A nanobody against chloroplastic 30S ribosomal protein 3 from Chattonellaceae

The binder, a 119-residue nanobody, covers a largely helical surface of chloroplastic 30S ribosomal protein 3 from Chattonellaceae, where aromatic and aliphatic side chains lie among polar and charged ones. All structures and binding outcomes described here are computational estimates, and none has been measured.

Target sequence: MSKFYFKVVWLKYCIGISVDKKLKNSYRVPITSFYFWPRVDGWKLLKHELELKPWLSERERVTILNGYTRIISIWKDCLEQVDYFDINSFEKDLNFTLVAID

Starting binder sequence: EVQLLESGGGLVQPGGSLRLSCAASGRISDFNLMAWFRQAPGKERELVSEIFLLGGSNYADSVKGRFTISRDNSKNTLYLQMNSLKPEDTAVYYCNALRLDDDGVYAYWGQGTLVTVSS

Predicted starting complex, target first:
Amino acid sequence: MSKFYFKVVWLKYCIGISVDKKLKNSYRVPITSFYFWPRVDGWKLLKHELELKPWLSERERVTILNGYTRIISIWKDCLEQVDYFDINSFEKDLNFTLVAID
Amino acid sequence: EVQLLESGGGLVQPGGSLRLSCAASGRISDFNLMAWFRQAPGKERELVSEIFLLGGSNYADSVKGRFTISRDNSKNTLYLQMNSLKPEDTAVYYCNALRLDDDGVYAYWGQGTLVTVSS
């Protein structure tokens, strides 16, 4: 089970993502700010923020950044595709919660 | 600007192997995510495999253990090694790349290469 949990604000013109770390016993602690794409380069800002957290390993930073990229990719596909994206199958590989949908 | 060109498709018998290539006209180190999709006749396009800029890859359940995605940044080429091919793998395979930039998200697609698995 992933130890990171993505909170997603899914809007028509932008997507906001922040990350929680899952602790044992179901506790979650926020570890990043919300970054809204594409209003800012959220991937580079997130990468910089994670590098300032010495208690995260390189593997953990990569895991978070890959998840961020994947969520943005899916959001982009949903906006442009005529084919349906099954949001339930999307949760299968990523821990995220839709906080708001436009 | 960036163009993706697939090659390596063809006719192969069940149990055989093929290696697909996707040559990029620009640097593939600029893409946050690259992927292979496929579309069989009468079916929707589906994700086969993906590989991230910082490392890591994912596979559709139907191809796990048989297909391997890889890339070579020096050759600006994405690969898909397909082993133990089945008739169900028959499809047009598409290369896909995603670049996250400060002004948007840019997606690029190849034209596709046909893979036919039959005796």
């Amino acid at each position: 089970m992933s130890k990171f949990y993505f909170k997603v604000v899914w809007l028509k013109y932008c997507i906001g993502i922040s990350v929680d770390k899952k602790l044992k016993n179901s506790y979650r602690v926020p570890i990043t700010s919300f970054y809204f794409w594409p209003r800012v380069d959220g991937w580079k800002l997130l990468k910089h923020e994670l590098e300032l957290k010495p208690w995260l390993s390189e593997r953990e930073r990569v895991t978070i950044l890959n998840g961020y990229t994947r969520i943005i990719s899916i959001w982009k596909d949903c906006l442009e595709q005529v084919d349906y994206f099954d949001i339930n199958s999307f949760e299968k590989d990523l821990n995220f919660t839709l906080v708001a949908i436009d | 600007e960036v163009q993706l060109l697939e090659s390596g498709g063809g006719l192969v018998q069940p149990g055989g192997s093929l290696r697909l290539s996707c040559a990029a006209s620009g640097r593939i180190s600029d893409f946050n995510l690259m992927a292979w999709f496929r579309q069989a006749p009468g079916k929707e396009r589906e994700l086969v495999s993906e590989i991230f800029l910082l490392g890591g890859s994912n596979y559709a359940d139907s191809v796990k253990g048989r297909f391997t995605i890889s890339r070579d940044n020096s050759k600006n080429t994405l690969y898909l090694q397909m082993n133990s091919l089945k008739p169900e793998d028959t499809a047009v395979y598409y290369c896909n790349a995603l670049r996250l930039d400060d002004d948007g998200v840019y997606a690029y697609w190849g034209q596709g290469t046909l893979v036919t698995v039959s005796s």

Residues are numbered sequentially along each chain, without an antibody numbering scheme. In the starting model, the binder's CDR2 lies against target W43, V62, L65, N66, T69 and R70, with a salt bridge from binder E50 to R70 and a backbone hydrogen bond from binder G55 to N66. CDR1 reaches target T69 through L33, and CDR3 covers target W37, W43, I72, S73 and K76. Each substitution is made in the binder, on the current lead, meaning the best design so far.

1. N32L replaces a CDR1 asparagine that only grazes target W43 and T69. Predicted affinity declines from that of the starting design, which remains the lead. The mutant has no reliable docked position. So light a contact does not explain the loss, though the polar amide may help to shape CDR1.

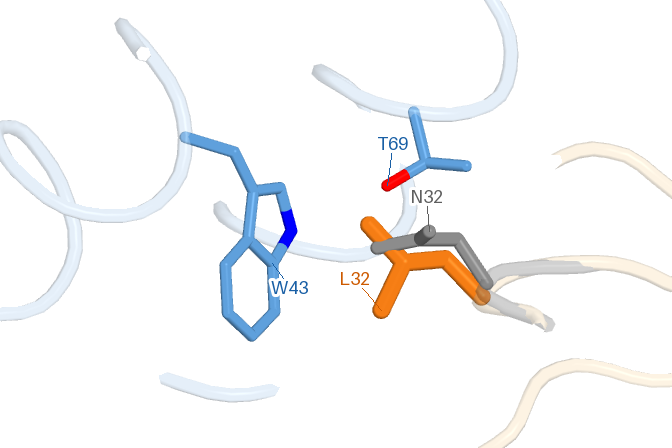
N32L beside target W43 and T69, with the old side chain in gray, the new one in orange and target residues in blue. Only one of the repeated predictions is pictured each time, with dashes for its possible hydrogen bonds; a bond that most other predictions lack is treated as absent in the text.

2. N32E/F52Q/L98W alters all three CDRs. N32 lies at the edge of the interface, F52 rests on target N66, T69 and R70, and L98 meets target S73. Versus the current lead, this mutant is probably a much weaker binder. It cannot be placed with confidence. Losing the aromatic ring at 52 is a plausible cause, but the three effects cannot be separated.

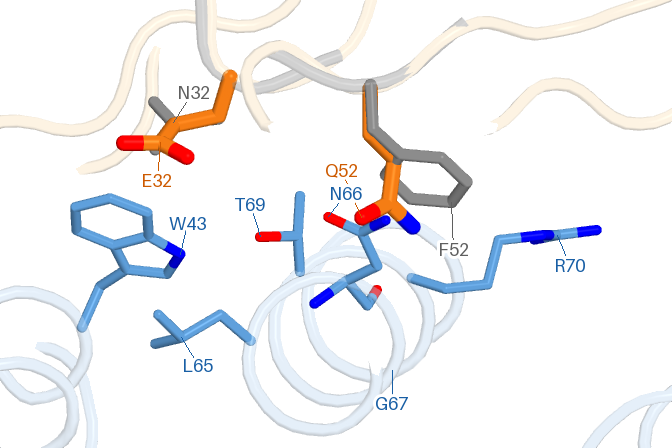
F52Q and N32E, overlaid on the earlier design's pose, near target W43, N66, T69 and R70.

3. G104F puts a large ring on a CDR3 glycine that brushes target W37 and P38. The prediction is that it greatly weakens binding. No dependable complex emerges, perhaps because there is little room here or because the loop needs a backbone conformation that glycine adopts most easily.

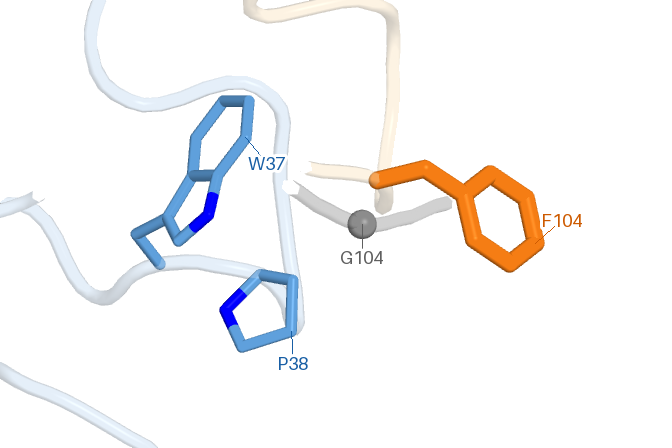
G104F next to target W37 and P38.

4. N32L/L54H/D102E combines the first substitution with changes at CDR2 L54, which lies against target W43, V62 and L65, and CDR3 D102, which skims target P38 and D41. The computed result is a far worse binder. Its orientation is uncertain. The loss exceeds that of N32L alone, suggesting that at least one of the other substitutions adds to it.

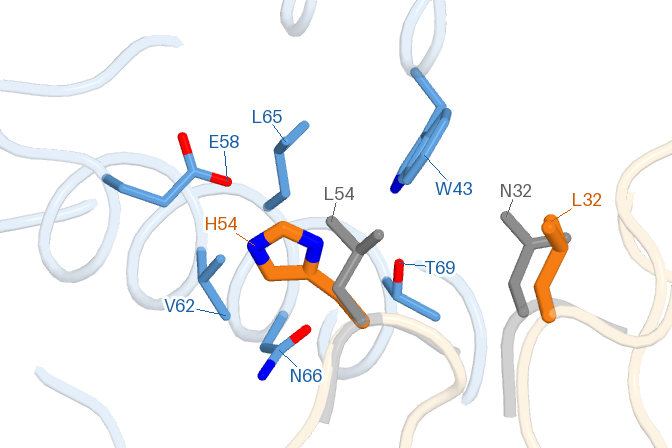
L54H and N32L, overlaid on the earlier design's pose, with target W43, V62, L65 and T69.

5. D102Y exchanges the aspartate that skims target P38 and D41 for an aromatic residue. It likely leaves complex formation about unaffected, and the lead is kept. Y102 settles against target D41, but a contact on this probably exposed rim seems to be worth little.

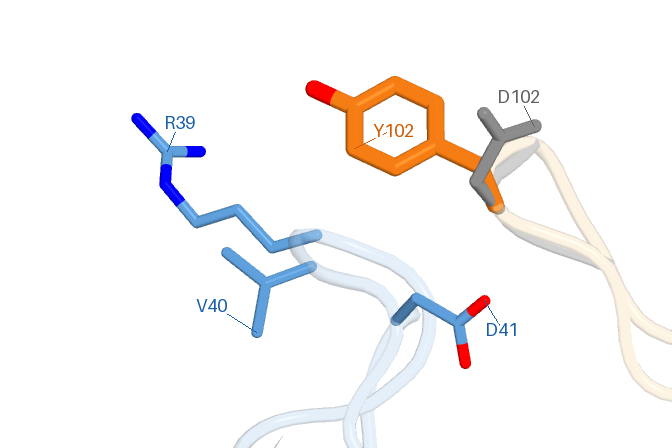
D102Y alongside target R39, V40 and D41.

6. G104L gives the glycine beside target W37 and P38 an aliphatic side chain. Binding is expected to decrease sharply relative to the current lead. As with phenylalanine, no trustworthy pose is found, so the difficulty is probably added bulk or the loss of glycine's flexibility, whatever the shape of the side chain.

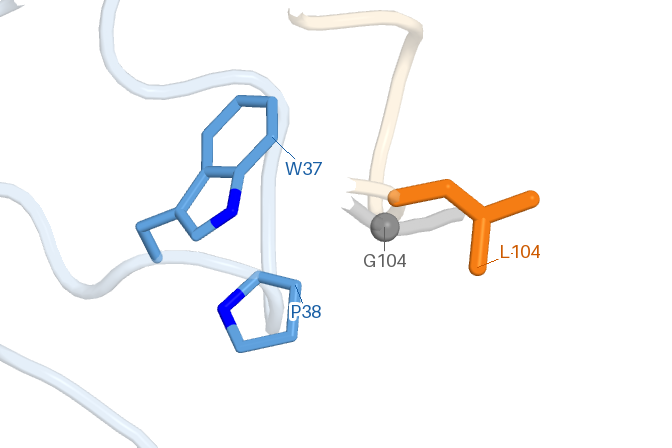
G104L next to target W37 and P38.

7. G56A adds a methyl group to a CDR2 glycine that has no consistent contact with the target. Predicted affinity falls far below that of the current lead. The mutant fails to dock convincingly, and direct contacts offer no explanation. G56 may permit the turn that presents neighboring G55 to target N66.

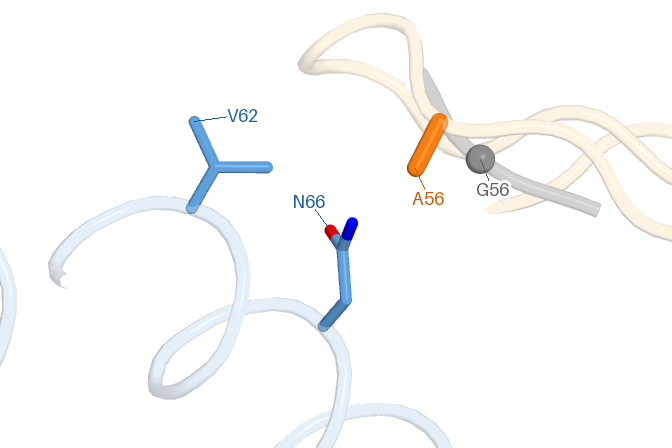
G56A near target V62 and N66.

8. F52A removes the CDR2 ring that lies across target N66, T69 and R70. Against the current lead, the mutant is probably much the weaker binder. No well-defined complex is obtained. This single substitution suggests that the ring supplies central packing that a methyl group cannot replace.

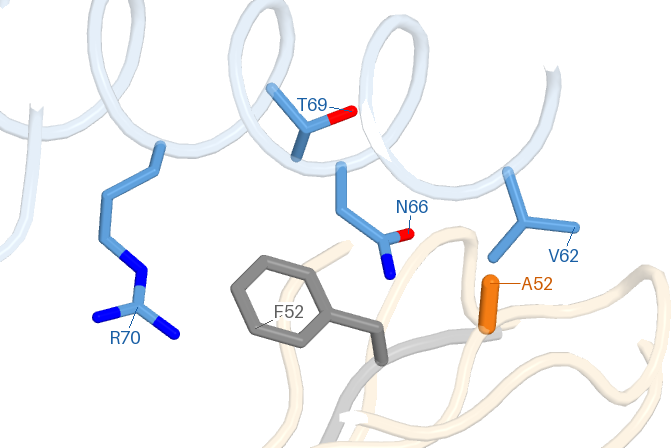
F52A with target V62, N66, T69 and R70.

9. L54E places an acid where the CDR2 leucine touches target W43, V62 and L65. The models suggest that it strengthens binding, and the mutant becomes the current lead. E54 still packs on W43 and L65, presumably through its methylene groups, while its carboxylate may benefit from nearby target K47. Elsewhere, binder V105 gains contact with target W75, and binder D102 moves close to the similarly charged target D41.

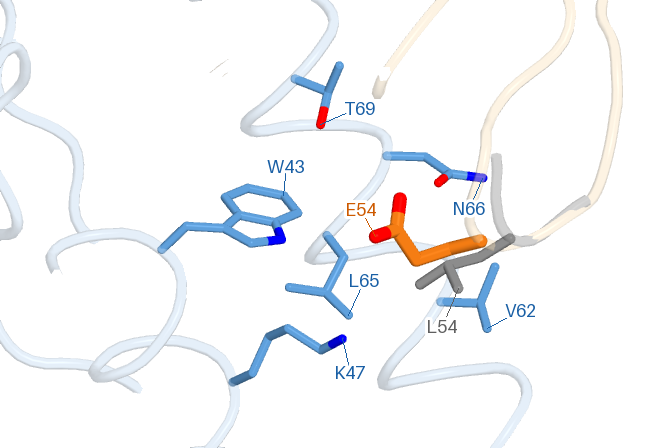
L54E among target W43, K47, V62 and L65.

10. Y106D replaces a CDR3 tyrosine that makes only glancing contact with target K76. The prediction is a far worse binder. The mutant has no credible pose, although an acid might seem to suit a neighboring lysine. The contacts do not account for this; the ring may support CDR3 itself.

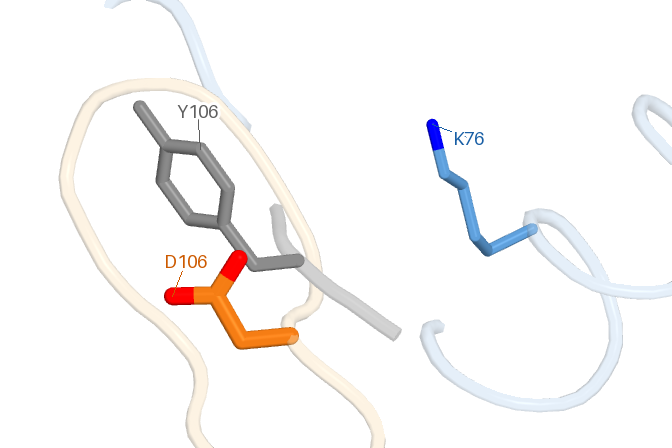
Y106D beside target K76.

11. L98F/L100I/A107S changes three CDR3 residues. In the current lead, L98 touches target S73 and K76, L100 touches target W43 and I72, and A107 touches target K76. The combination likely favors complex formation, and all three substitutions are carried forward with E54. F98 spreads over T69, I72, S73 and K76, I100 lies against W37 and W43, and S107 hydrogen-bonds to D77. Broader coverage of the target helix and the new polar contact could both help, but no substitution can be credited individually.

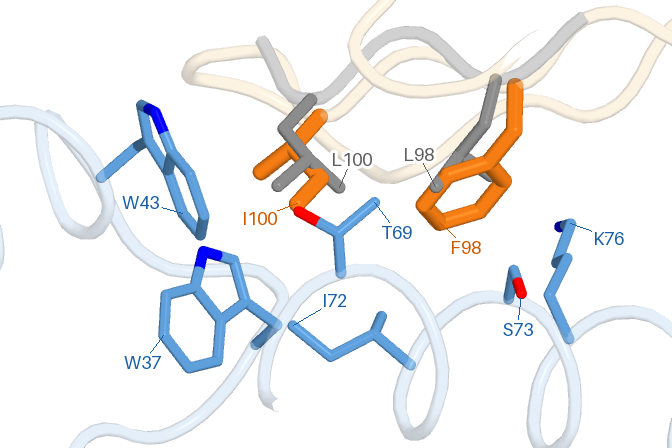
L98F and L100I with target W37, W43, T69, I72, S73 and K76.

12. S107D puts a carboxylate in place of the CDR3 hydroxyl that hydrogen-bonds to target D77. Binding is expected to drop steeply relative to the current lead. The docking becomes unreliable. Aspartate is normally unable to donate that hydrogen bond and would probably be repelled by target D77 and nearby E80.

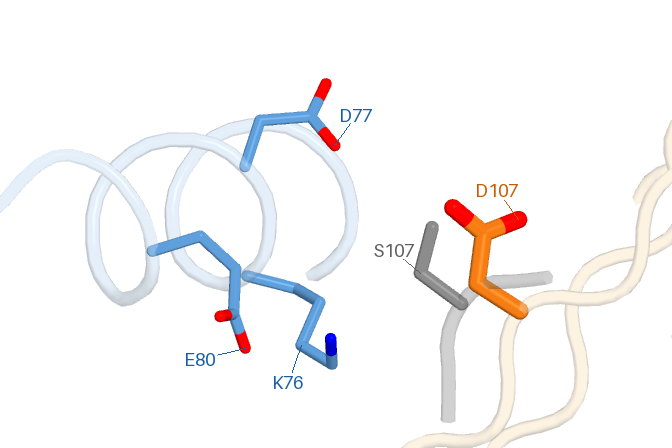
S107D facing target K76, D77 and E80.

13. V105A shortens a CDR3 valine that nestles among target W37, I72, W75 and K76 and forms a backbone hydrogen bond to K76. Predicted affinity declines, and the lead is unchanged. A105 keeps the hydrogen bond but packs only on W37, probably leaving this hydrophobic recess underfilled. Binder L33 and I100 pick up target R70 and T69, respectively, while binder E54 loses target L65.

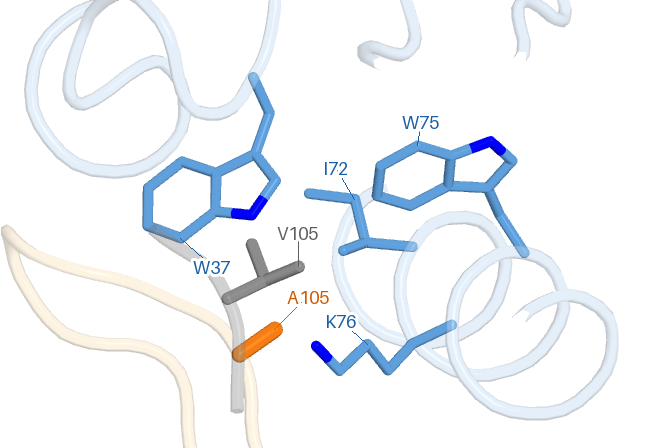
V105A among target W37, I72, W75 and K76.

14. F98L/V105A/S107K shortens the same valine, returns the phenylalanine spanning target T69, I72, S73 and K76 to leucine, and replaces the serine bonded to target D77. Versus the current lead, this mutant is probably the weaker binder. L98 reaches only S73, and A105 retains W37 and K76, while binder F52 loses target R70. K107 forms a salt bridge with D77 and a hydrogen bond to S73. These apparently do not offset the thinner packing, although lysine's own effect is not isolated.

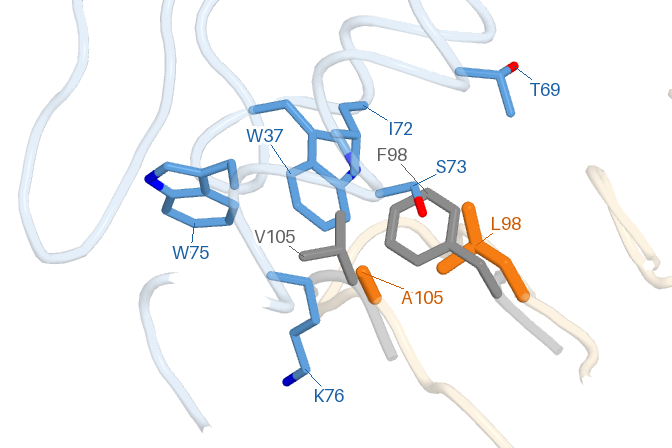
V105A and F98L with target W37, T69, I72, S73, W75 and K76.

15. N58H/F98Q/V105Y alters CDR2 N58, which is just within reach of target E91, and the two CDR3 residues that share target I72 and K76. The combination is predicted to weaken binding severely. No binding mode is clearly supported. Glutamine may cover the helix poorly, and tyrosine may overfill the space that valine occupies, but neither is tested alone.

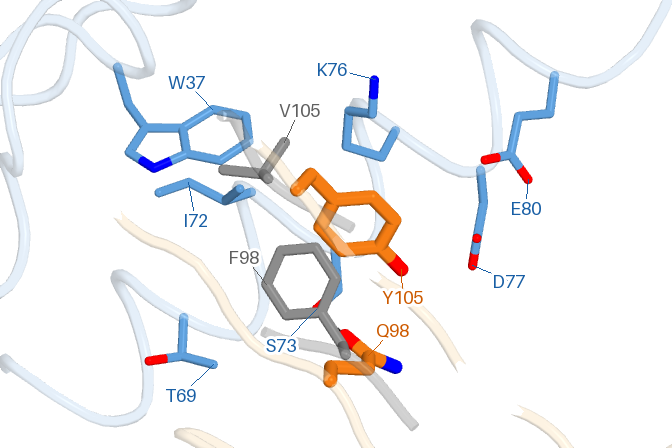
V105Y and F98Q with target W37, T69, I72, K76 and D77.

16. D102K reverses the charge of a CDR3 aspartate that, in the current lead, hydrogen-bonds to the backbone of target D41 while lying near its acidic side chain. The model shows essentially no change in binding, and D102 is retained. K102 meets D41 through a hydrogen bond between backbones, with no salt bridge. Together with D102Y, this suggests that side-chain identity matters little here.

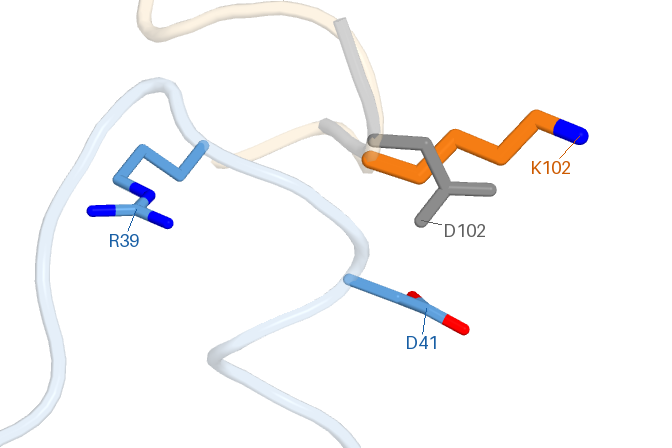
D102K near target R39 and D41.

17. F52Y adds a hydroxyl to the CDR2 ring resting on target N66, T69 and R70. It likely favors complex formation, and the mutant becomes the current lead. Y52 packs on the same residues, with no hydrogen bond evident for the hydroxyl. Binder L33 gains target R70, and binder L47 and N58 gain target F90, so the benefit may come from a small shift in how the nanobody sits.

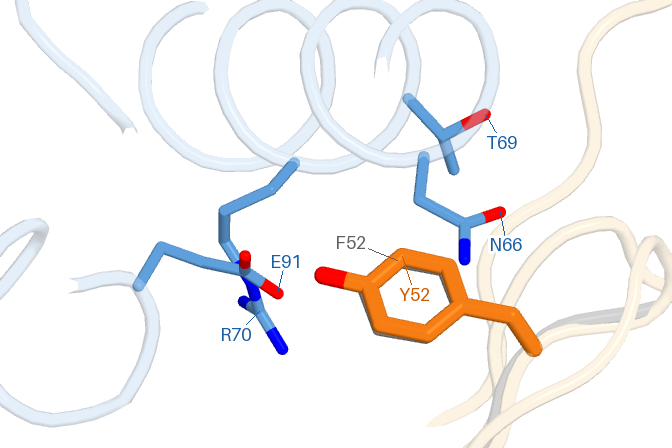
F52Y with target N66, T69, R70 and E91.

The best design overall is F52Y/L54E/L98F/L100I/A107S, which has a confidently modelled interface and is predicted to bind far better than the starting design.

Final binder sequence: EVQLLESGGGLVQPGGSLRLSCAASGRISDFNLMAWFRQAPGKERELVSEIYLEGGSNYADSVKGRFTISRDNSKNTLYLQMNSLKPEDTAVYYCNAFRIDDDGVYSYWGQGTLVTVSS

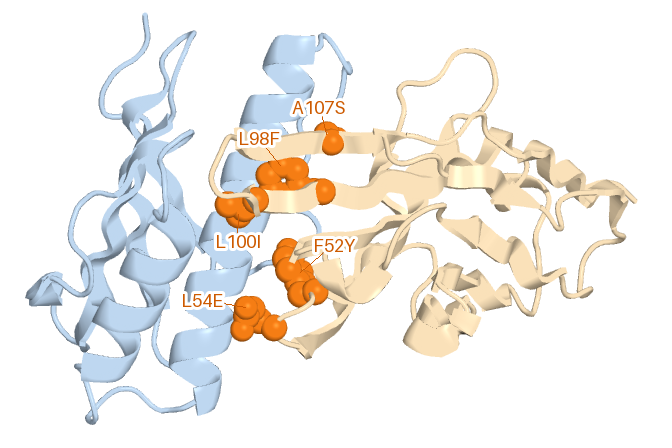
The whole final complex, with the target in pale blue, the binder in pale orange and side chains that differ from the start as orange spheres.

In this model, binder E54 forms a salt bridge with target K47, consistent with a benefit from its charge. The framework also participates: binder L47 and A60 lie against target F90, binder F37 against target Y84, and binder W109 against target D77, V82 and Y84.

The predictions favor a binder that covers the target helix from N66 to D77, and the adjoining tryptophans, with closely fitted side chains. Position 52 calls for an aromatic ring over target N66, T69 and R70, with tyrosine preferred, alongside the salt bridge from binder E50 to R70. Glutamate suits position 54, where it can pack on target L65 and reach K47. Valine is favored at 105, against target W37, I72 and K76. Phenylalanine at 98, isoleucine at 100 and a serine at 107 facing target D77 are supported as a set. Position 102 tolerates acidic, basic and aromatic residues without an evident gain.

The same predictions argue against trimming 52 or 105 to alanine, placing aspartate at 107 opposite the target's acidic patch, or substituting the binder's glycines at 56 and 104. Binder N32 and Y106 also seem best retained, since a residue that scarcely meets the target may still hold its loop in shape.